Biochemist: The target is a DUF1492 domain-containing protein from Streptococcus, possibly just one domain of it: MKGQTFDSMPKSQSNDNRTEEMNIKAIDRIAELYQEIEKEYKEQEELVRAIEELEEPIENIVMRLLYIDGLPWSQIQRRLNCSNATIQRARDKAISHLSKIFDNNGSK

The starting design is an 82-residue minibinder: SDRVITSRLFNLAALRQLIKLDLGHIKSIEDLEREYERVRRIQERVDAGGDDSDESRRVKRIIEILFEVIKERFEDFRRRRQ

Modelled complex:
């Protein structure tokens, strides 16, 4: 059996095309937005590296869990078996150390 | 300064959370509402910790555009039900 298959062309293709075009535009905007987010995150690579290179172990671990891994405060307390005050002090000291690094370099 | 580093850390955490959003696979209004609430929570944290730096303004602008995209998707879902 060899004949031309005649597809039934949709009569409301114009409405479907508008909906599909709006979906494609939303997906394109989302992709552009994620590219912008990634660009801003890349500009933070020096900060991420500085956190990872903190010499004091408690400062290193606390800052990585808080700001790189993004864990909830309560989960960090459980994992480290540390008081809230100990974690806050480690964070404050880490911020001071990072501030000195970036103030000396003049980089923001 | 400690204040500048603190602001950069809030922005880093916000960007980390924004990267994890799954706006490309929204199948229902319920999915869209869930992502909207996630973005609102991120915005609240950035507003609480933000300063007037250029970086903080860019992060806040990204969040504002994201809300515009989400609103357009809500309108698209509403249109389909007509």
């Amino acid at each position: 059996m060899k004949g031309q298959t005649f597809d039934s062309m949709p009569k409301s293709q114009s409405n479907d095309n508008r909906t599909e075009e709006m979906n494609i535009k939303a997906i394109d905007r989302i992709a552009e937005l994620y590219q912008e987010i990634e660009k801003e995150y890349k500009e933070q690579e020096e900060l991420v590296r500085a956190i990872e290179e903190l010499e004091e172990p408690i400062e290193n671990i606390v800052m990585r869990l808080l700001y790189i891994d993004g864990l909830p405060w309560s989960q960090i307390q459980r994992r480290l078996n540390c008081s809230n005050a100990t974690i806050q002090r480690a964070r404050d000291k880490a911020i001071s150390h990072l501030s000195k690094i970036f103030d000396n370099n003049g980089s923001k | 300064s400690d204040r500048v580093i603190t602001s950069r850390l809030f922005n880093l955490a916000a960007l980390r959370q924004l990267i994890k959003l799954d706006l490309g696979h929204i199948k229902s209004i319920e999915d869209l509402e869930r992502e909207y609430e996630r973005v609102r929570r991120i915005q609240e944290r950035v507003d609480a910790g933000g300063d007037d730096s250029d970086e903080s303004r860019r992060v806040k602008r990204i969040i504002e555009i994201l809300f515009e995209v989400i609103k357009e998707r809500f309108e698209d879902f509403r249109r389909r039900r007509q």

How does it sit?

Structural biologist: Every structure and outcome here comes from a prediction model's assessment of the interface, with nothing measured in a lab. Binder helix 1 lays Ile5, Leu9 and Leu12 against a mostly hydrophobic surface that includes the target's Tyr41, Met63, Tyr67 and Ile95. Binder helix 3 follows the target helix bearing Arg29, Leu33 and Glu40.

Biochemist: Would L23Y+R58H+I62V be expected to raise or lower binding? Leu23 touches target Ile30, Arg58 pairs with target Glu40 and Glu43, and Ile62 meets target Leu33, Glu36 and Ile37.

Structural biologist: Lower it sharply, the model predicts. The binder shifts, Tyr23 finds no stable partner, and His58 and Val62 only graze the target. Losing salt bridges and packing together probably explains it.

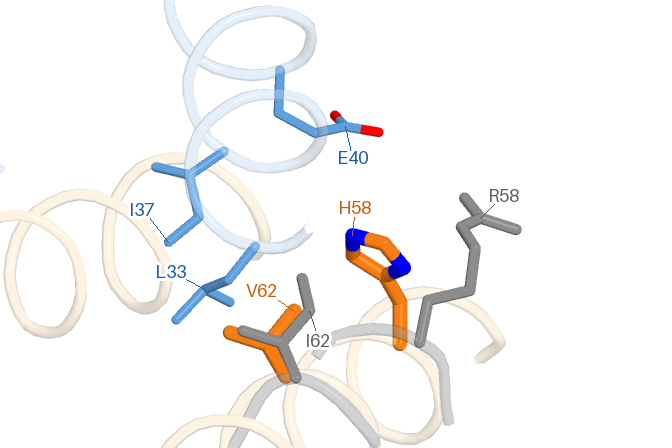
I62V and R58H near target Leu33, Ile37 and Glu40, with the old binder overlaid on the new pose (old side chains gray, new orange, target residues blue). Each close-up shows one of several predicted models, with close polar atoms joined by dashes; the text follows the consensus of the predictions, so the two can differ.

Biochemist: What is the expected effect of L9W+R79L? Leu9 sits against target Met63, Tyr67 and Ile95, while Arg79 brushes target Met22.

Structural biologist: Much weaker predicted binding. No reliable placement emerges, so I can only infer that tryptophan is too bulky for the leucine's site.

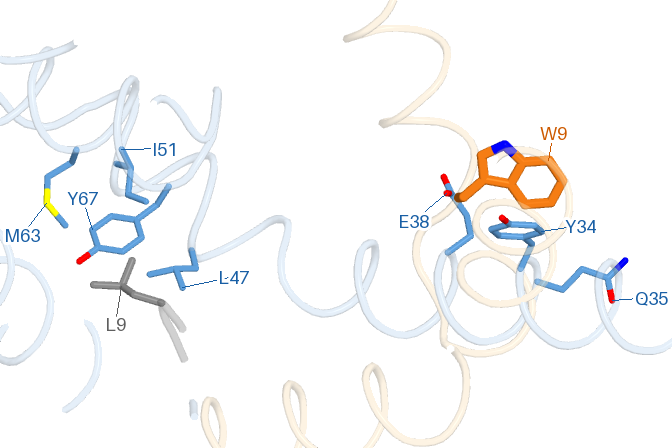
L9W overlaid on the parent's pose, with target residues including Leu47, Met63 and Tyr67.

Biochemist: Consider I19H+R58E. Ile19 lies on target Ile37 and Tyr41, and Arg58 has its two salt bridges.

Structural biologist: Predicted binding falls. His19 keeps only Ile37, and Glu58 puts negative charge beside target Glu36 and Glu40, where repulsion is likely.

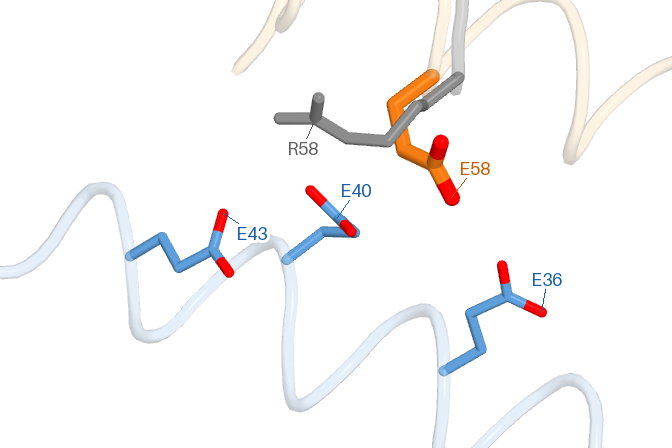
R58E beside target Glu36, Glu40 and Glu43.

Biochemist: Does S1P+I62F+E68Q move the prediction up or down? Ser1's backbone hydrogen-bonds to target Ser99 and Asp103, Ile62 lies over target Leu33, Glu36 and Ile37, and Glu68 pairs with target Arg29.

Structural biologist: Neither; predicted binding stays about the same. Pro1 keeps only the Ser99 bond and Gln68 gives up the salt bridge, but Phe62 extends its packing to target Glu40. Gains and losses may cancel.

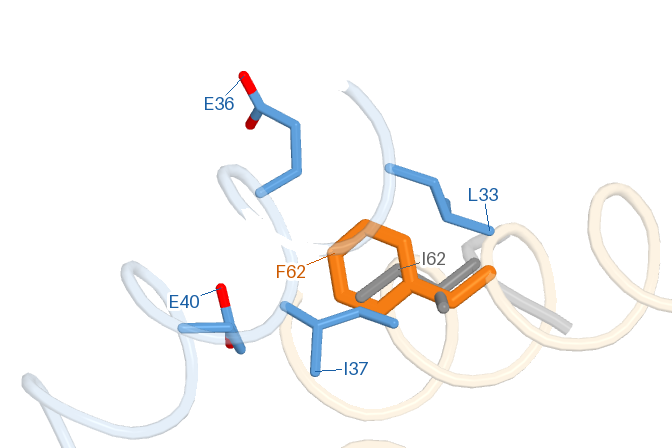
I62F with target Leu33, Glu36, Ile37 and Glu40.

Biochemist: What should V4E+E55P+S56L do? Val4 grazes target Lys108, Glu55 hydrogen-bonds to target Gln44, and Ser56 has no regular partner.

Structural biologist: It is expected to diminish binding. Glu4 lands near target Asp103, and neither Pro55 nor Leu56 holds a contact. Charge repulsion may contribute, alongside the lost hydrogen bond.

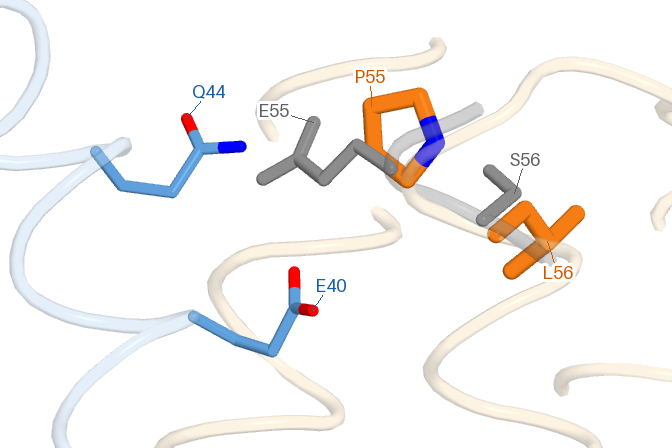
E55P and S56L with target Glu40 and Gln44.

Biochemist: Take L9F+L21Q+R58N. Leu9 occupies its hydrophobic site, Leu21's backbone bonds to target Tyr34, and Arg58 pairs with the target glutamates.

Structural biologist: Predicted binding drops steeply, and the model cannot dock the binder with confidence. Crowding at position 9 and the missing charge at 58 are both plausible causes.

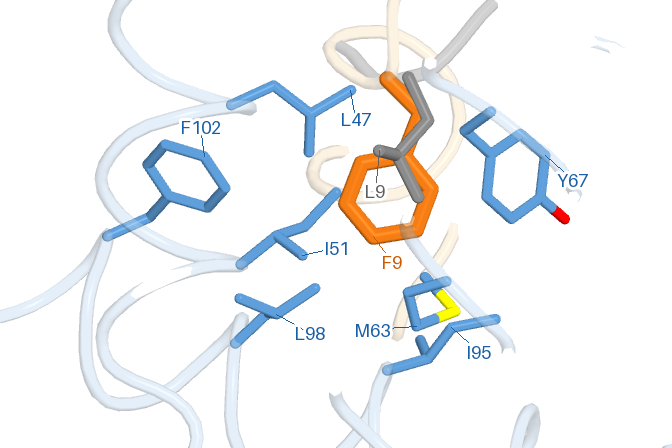
L9F among target residues including Leu47, Met63, Tyr67 and Ile95.

Biochemist: Does D2E+Q17N raise or lower predicted binding? Asp2 touches target Ile95 and bonds through its backbone to target Ser99. Gln17 has no lasting contact.

Structural biologist: Raises it, most likely, and this design becomes the parent. The longer Glu2 also reaches target Ser96, while Asn17 rests on target Gly70 and hydrogen-bonds to its backbone. Either added contact could be responsible.

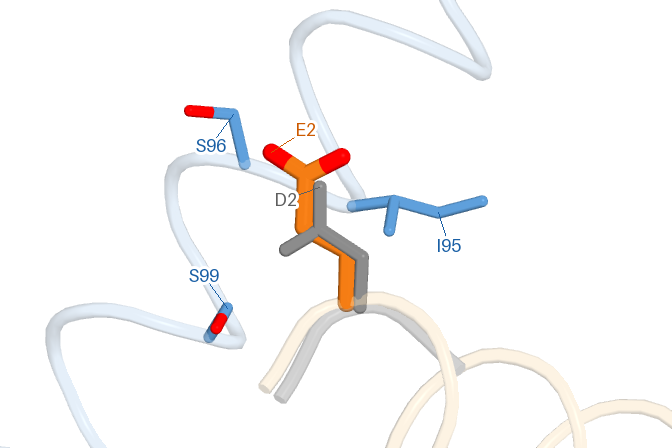
D2E with target Ile95, Ser96 and Ser99.

Biochemist: What do you expect from I62V+V69M? In this parent, Ile62 touches target Glu36 and Ile37, and Val69 touches target Ile30.

Structural biologist: A large predicted loss. Val62 meets only target Leu33, and although Met69 adds target Arg29, the binder shifts and its Leu18, Leu21 and Leu23 lose contacts. Both designs with Val62 shift, hinting that valine is too small here.

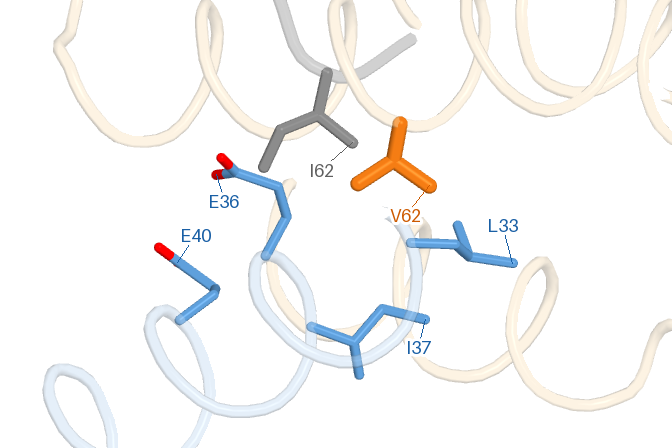
I62V with target Leu33, Glu36, Ile37 and Glu40.

Biochemist: Consider L9F+L21K+E72L. Leu9 now touches target Leu47 too, Leu21 bonds to target Tyr34, and Glu72 pairs with target Arg29.

Structural biologist: That lowers predicted binding. Phe9 reaches target Ile51 and Leu98 but leaves Ile95, Lys21 loses its bond, and Leu72 trades the salt bridge for packing on target Lys25 and Ala26. The binder moves, perhaps to accommodate the ring.

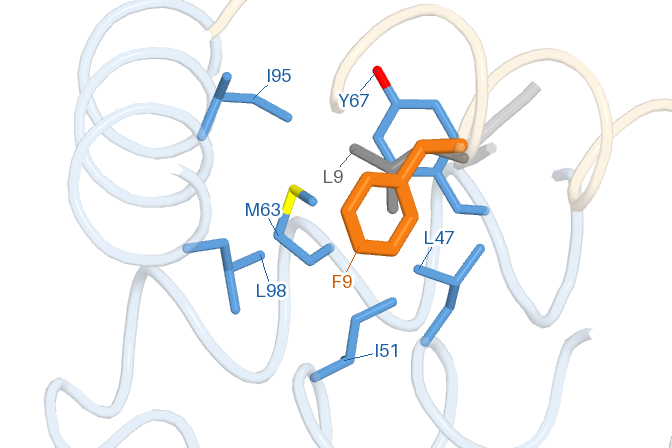
L9F with target Leu47, Ile51, Met63, Tyr67, Ile95 and Leu98.

Biochemist: Would L12F+L66Y be predicted to raise or lower binding? Leu12 nestles among target Tyr41, Gln44, Leu47, Val48 and Tyr67, and the binder's Leu66 meets target Leu33.

Structural biologist: Lower it greatly, by prediction, with no dependable binding mode. Leu12 is closely surrounded, so a ring may not fit, though Tyr66 could also be responsible.

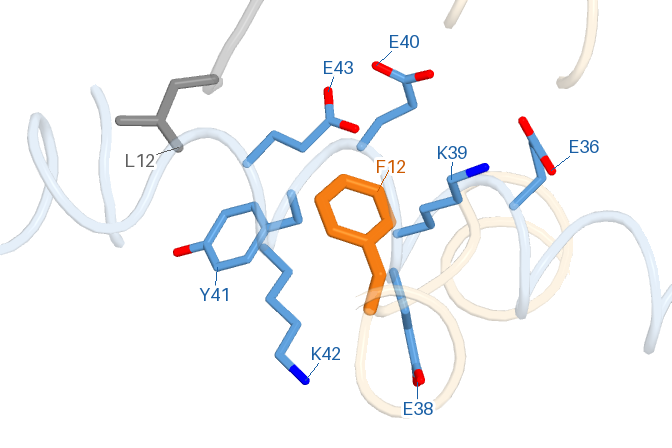
L12F overlaid on the parent's pose, with target residues including Glu40, Tyr41 and Glu43.

Biochemist: And the effect of R16K+K20H? Arg16 bonds to the backbone of target Ile68 and touches Asp69, whose backbone bonds to the binder's Lys20.

Structural biologist: It is expected to weaken binding. Lys16 rests on target Tyr41, His20 has no stable partner, and Asn17 loses its bond to target Gly70. Those backbone hydrogen bonds probably matter more than simply keeping a positive charge.

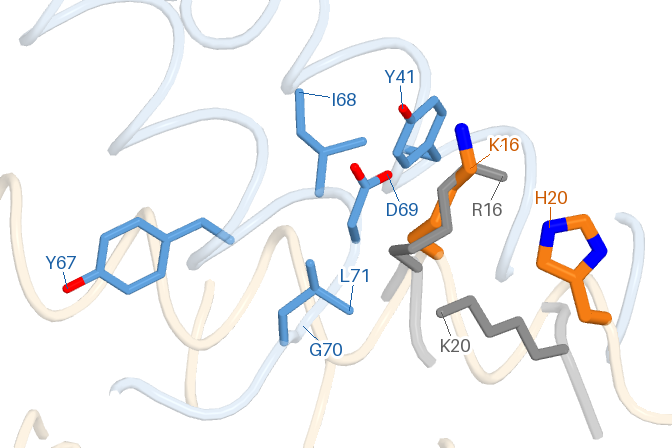
R16K and K20H with target Tyr41 and the stretch from Tyr67 to Leu71.

Biochemist: Take A13R+I65M. Ala13 touches target Tyr67, and Ile65 touches target Leu33.

Structural biologist: Predicted binding rises, making this the parent. Arg13 keeps Tyr67, adds target Gly70, and hydrogen-bonds to the backbone of target Leu66 and Leu71. Met65 simply keeps Leu33, so I suspect the arginine, whose long side chain can reach exposed carbonyls, although the pair isn't separated.

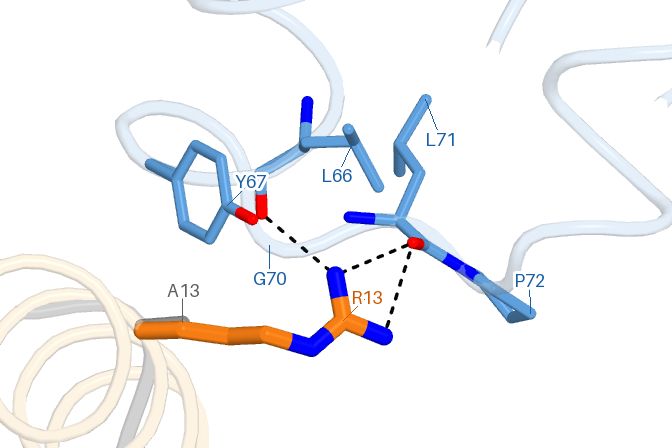
A13R with target Leu66, Tyr67, Gly70, Leu71 and Pro72.

Biochemist: Which way does the prediction go for R13W+I19Y? Arg13 has those backbone bonds, and Ile19 lies on target Ile37 and Tyr41.

Structural biologist: Down, most likely. Trp13 retains only Tyr67. Tyr19 leaves Tyr41, gaining target Tyr34 and a hydrogen bond to Glu38, which apparently cannot offset the losses.

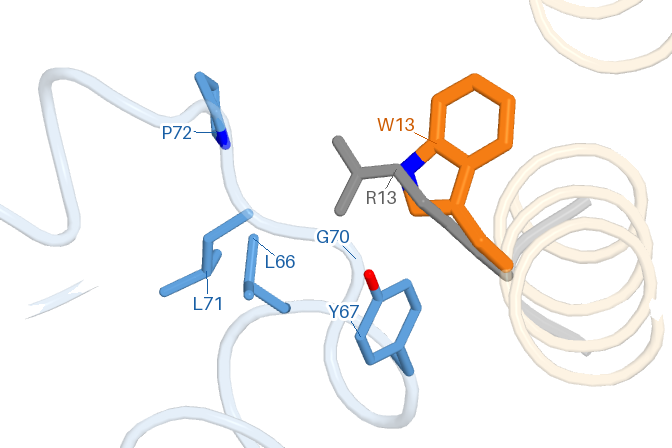
R13W with target Leu66, Tyr67, Gly70, Leu71 and Pro72.

Biochemist: What should R13V+R58H do, with Arg13 bonded to the target backbone and Arg58 paired with target Glu40 and Glu43?

Structural biologist: It is expected to diminish binding greatly. Val13 touches only Tyr67, and His58 hydrogen-bonds to Glu40 but forms no salt bridges. Mostly neutral histidine is probably a poor stand-in beside these acids.

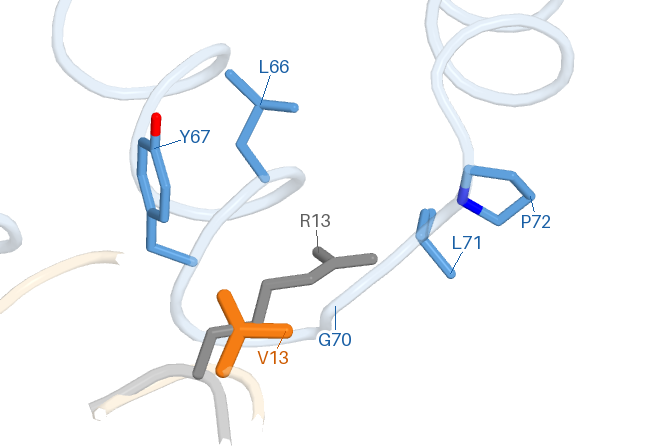
R13V with target Leu66, Tyr67, Gly70, Leu71 and Pro72.

Biochemist: Consider R8K+D22T. Arg8 bonds to target Gln44 and leans on Leu47, while Asp22 grazes target Tyr34.

Structural biologist: Predicted binding falls a long way. Lys8 loses the bond and hardly reaches Leu47, Thr22 still grazes Tyr34, and binder Leu15 leaves target Ile37. These modest changes don't fully explain so large a drop.

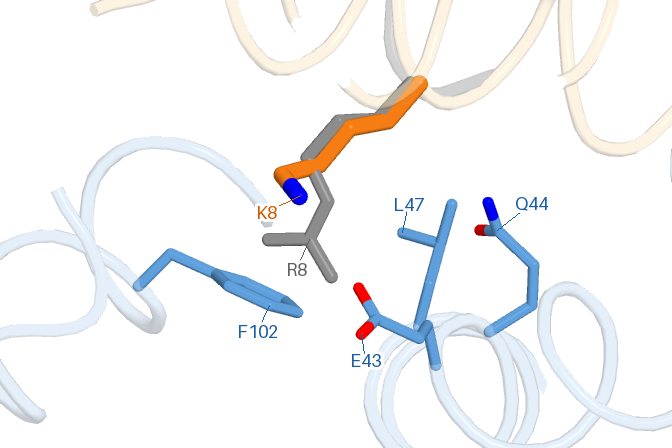
R8K with target Glu43, Gln44, Leu47 and Phe102.

Biochemist: Would R16S+E55P+L66A raise or lower predicted binding? Arg16 touches target Ile68 and Asp69 and bonds to the Ile68 backbone, Glu55 bonds to target Gln44, and the binder's Leu66 meets target Leu33.

Structural biologist: Raise it, most likely, so this becomes the parent. Ser16 bonds to the backbone of both target Tyr67 and Ile68, Ala66 still touches Leu33, and Pro55 just grazes target Glu40. Binder Ile62, Met65 and Glu68 gain contacts, though Arg8 and Arg13 each lose a hydrogen bond. Smaller side chains may let the helices settle better. Pro55 also appears in a design that fares worse, so its own effect is unclear.

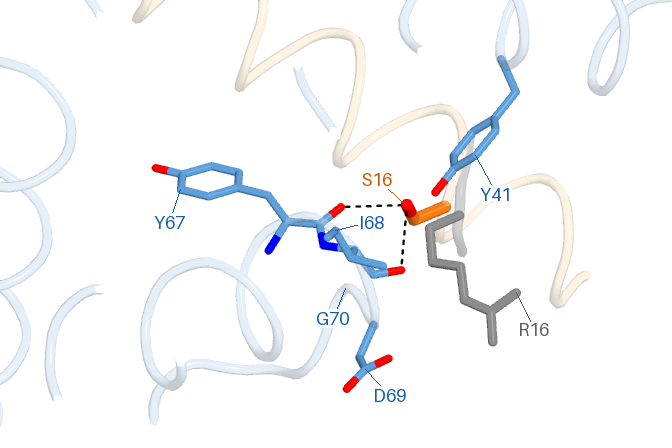
R16S with target Tyr41, Tyr67, Ile68, Asp69 and Gly70.

Biochemist: What do you expect of S16T+M65Y+R80A? Ser16 has those two bonds, Met65 touches target Leu33 and Glu36, and Arg80 touches target Met22.

Structural biologist: Essentially no predicted effect, so the parent stays. Thr16 keeps both bonds, as its hydroxyl would suggest. Tyr65 bonds to target Arg29 and Glu32, while Ala80 loses contact, perhaps an even trade.

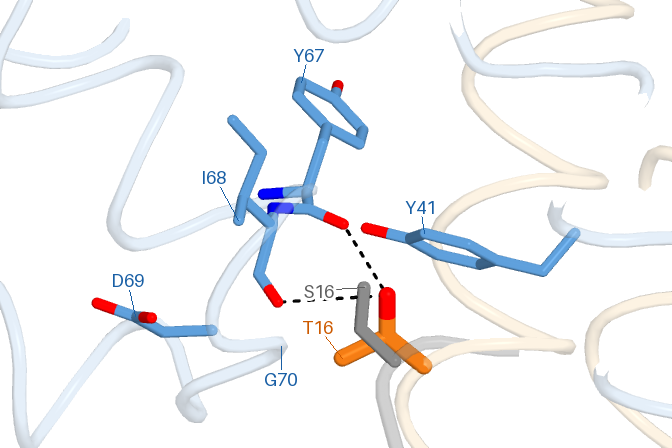
S16T with target Tyr41, Tyr67, Ile68, Asp69 and Gly70.

Biochemist: Take E2D+I62E+A66I. Glu2 touches target Ile95, Ser96 and Ser99, Ile62 lies on target Glu36, Ile37 and Glu40, and Ala66 meets target Leu33.

Structural biologist: That lowers predicted binding substantially. Asp2 gives up Ser96 but adds a bond to Ser99, and Ile66 keeps Leu33. Glu62 loses the isoleucine's contacts, touching Leu33 instead, and brings like charge near Glu40, my leading suspect.

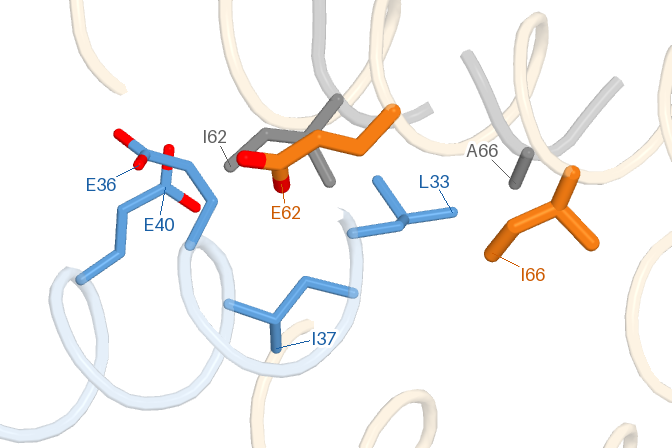
I62E and A66I with target Leu33, Glu36, Ile37 and Glu40.

Biochemist: Does L9N+A66E raise or lower predicted binding? Leu9 sits among target Leu47, Met63, Tyr67 and Ile95, and Ala66 against target Leu33.

Structural biologist: Lowers it severely, the model suggests, and no trustworthy complex emerges. Both substitutions put polar groups against hydrophobic surface, where shedding water is probably costly.

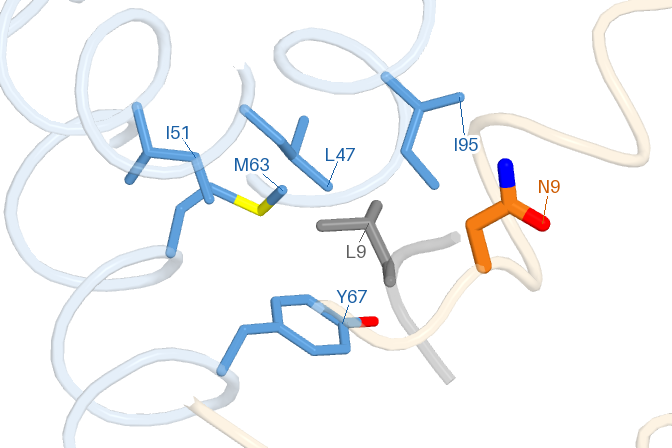
L9N overlaid on the parent's pose, with target Leu47, Ile51, Met63, Tyr67 and Ile95.

Biochemist: Which design is best overall?

Structural biologist: The one carrying D2E+A13R+R16S+Q17N+E55P+I65M+L66A. Its interface is confidently modelled, and its predicted binding is far better than the starting design's: SERVITSRLFNLRALSNLIKLDLGHIKSIEDLEREYERVRRIQERVDAGGDDSDPSRRVKRIIEMAFEVIKERFEDFRRRRQ

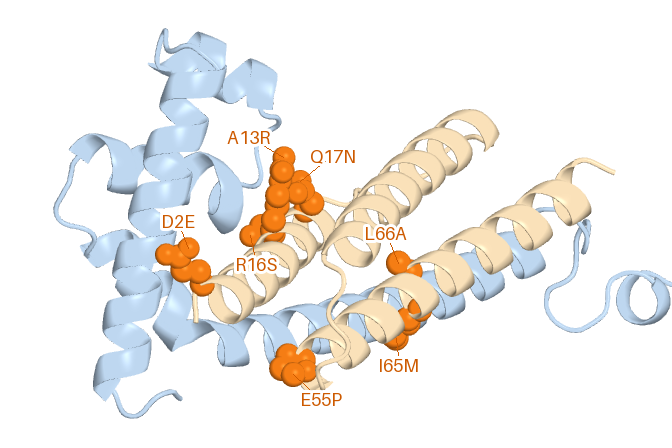
The final complex, with the target pale blue, the binder pale orange and the substituted side chains as orange spheres.

Biochemist: So what does this target want from a binder?

Structural biologist: Substitutions always come in groups here, so individual preferences are inferences. The predictions favor an aliphatic core of binder Ile5, Leu9 and Leu12, with Leu15, Leu18 and Ile19 continuing along target Tyr41 and Ile37. Around the target's backbone from Tyr67 to Leu71, they favor hydrogen-bond donors: Arg13, serine or threonine at 16, Asn17 and Lys20.

On helix 3, they favor Arg58 against target Glu40, isoleucine or phenylalanine at 62, and a nonpolar residue at 66, where alanine suffices. Binder Glu68 and Glu72 complement target Arg29, and Arg8 seems worth keeping. The predictions argue against rings at 9 and 12, polar groups at 9 and 66, valine at 62, and negative charge at 58 or 62 facing the target's glutamates.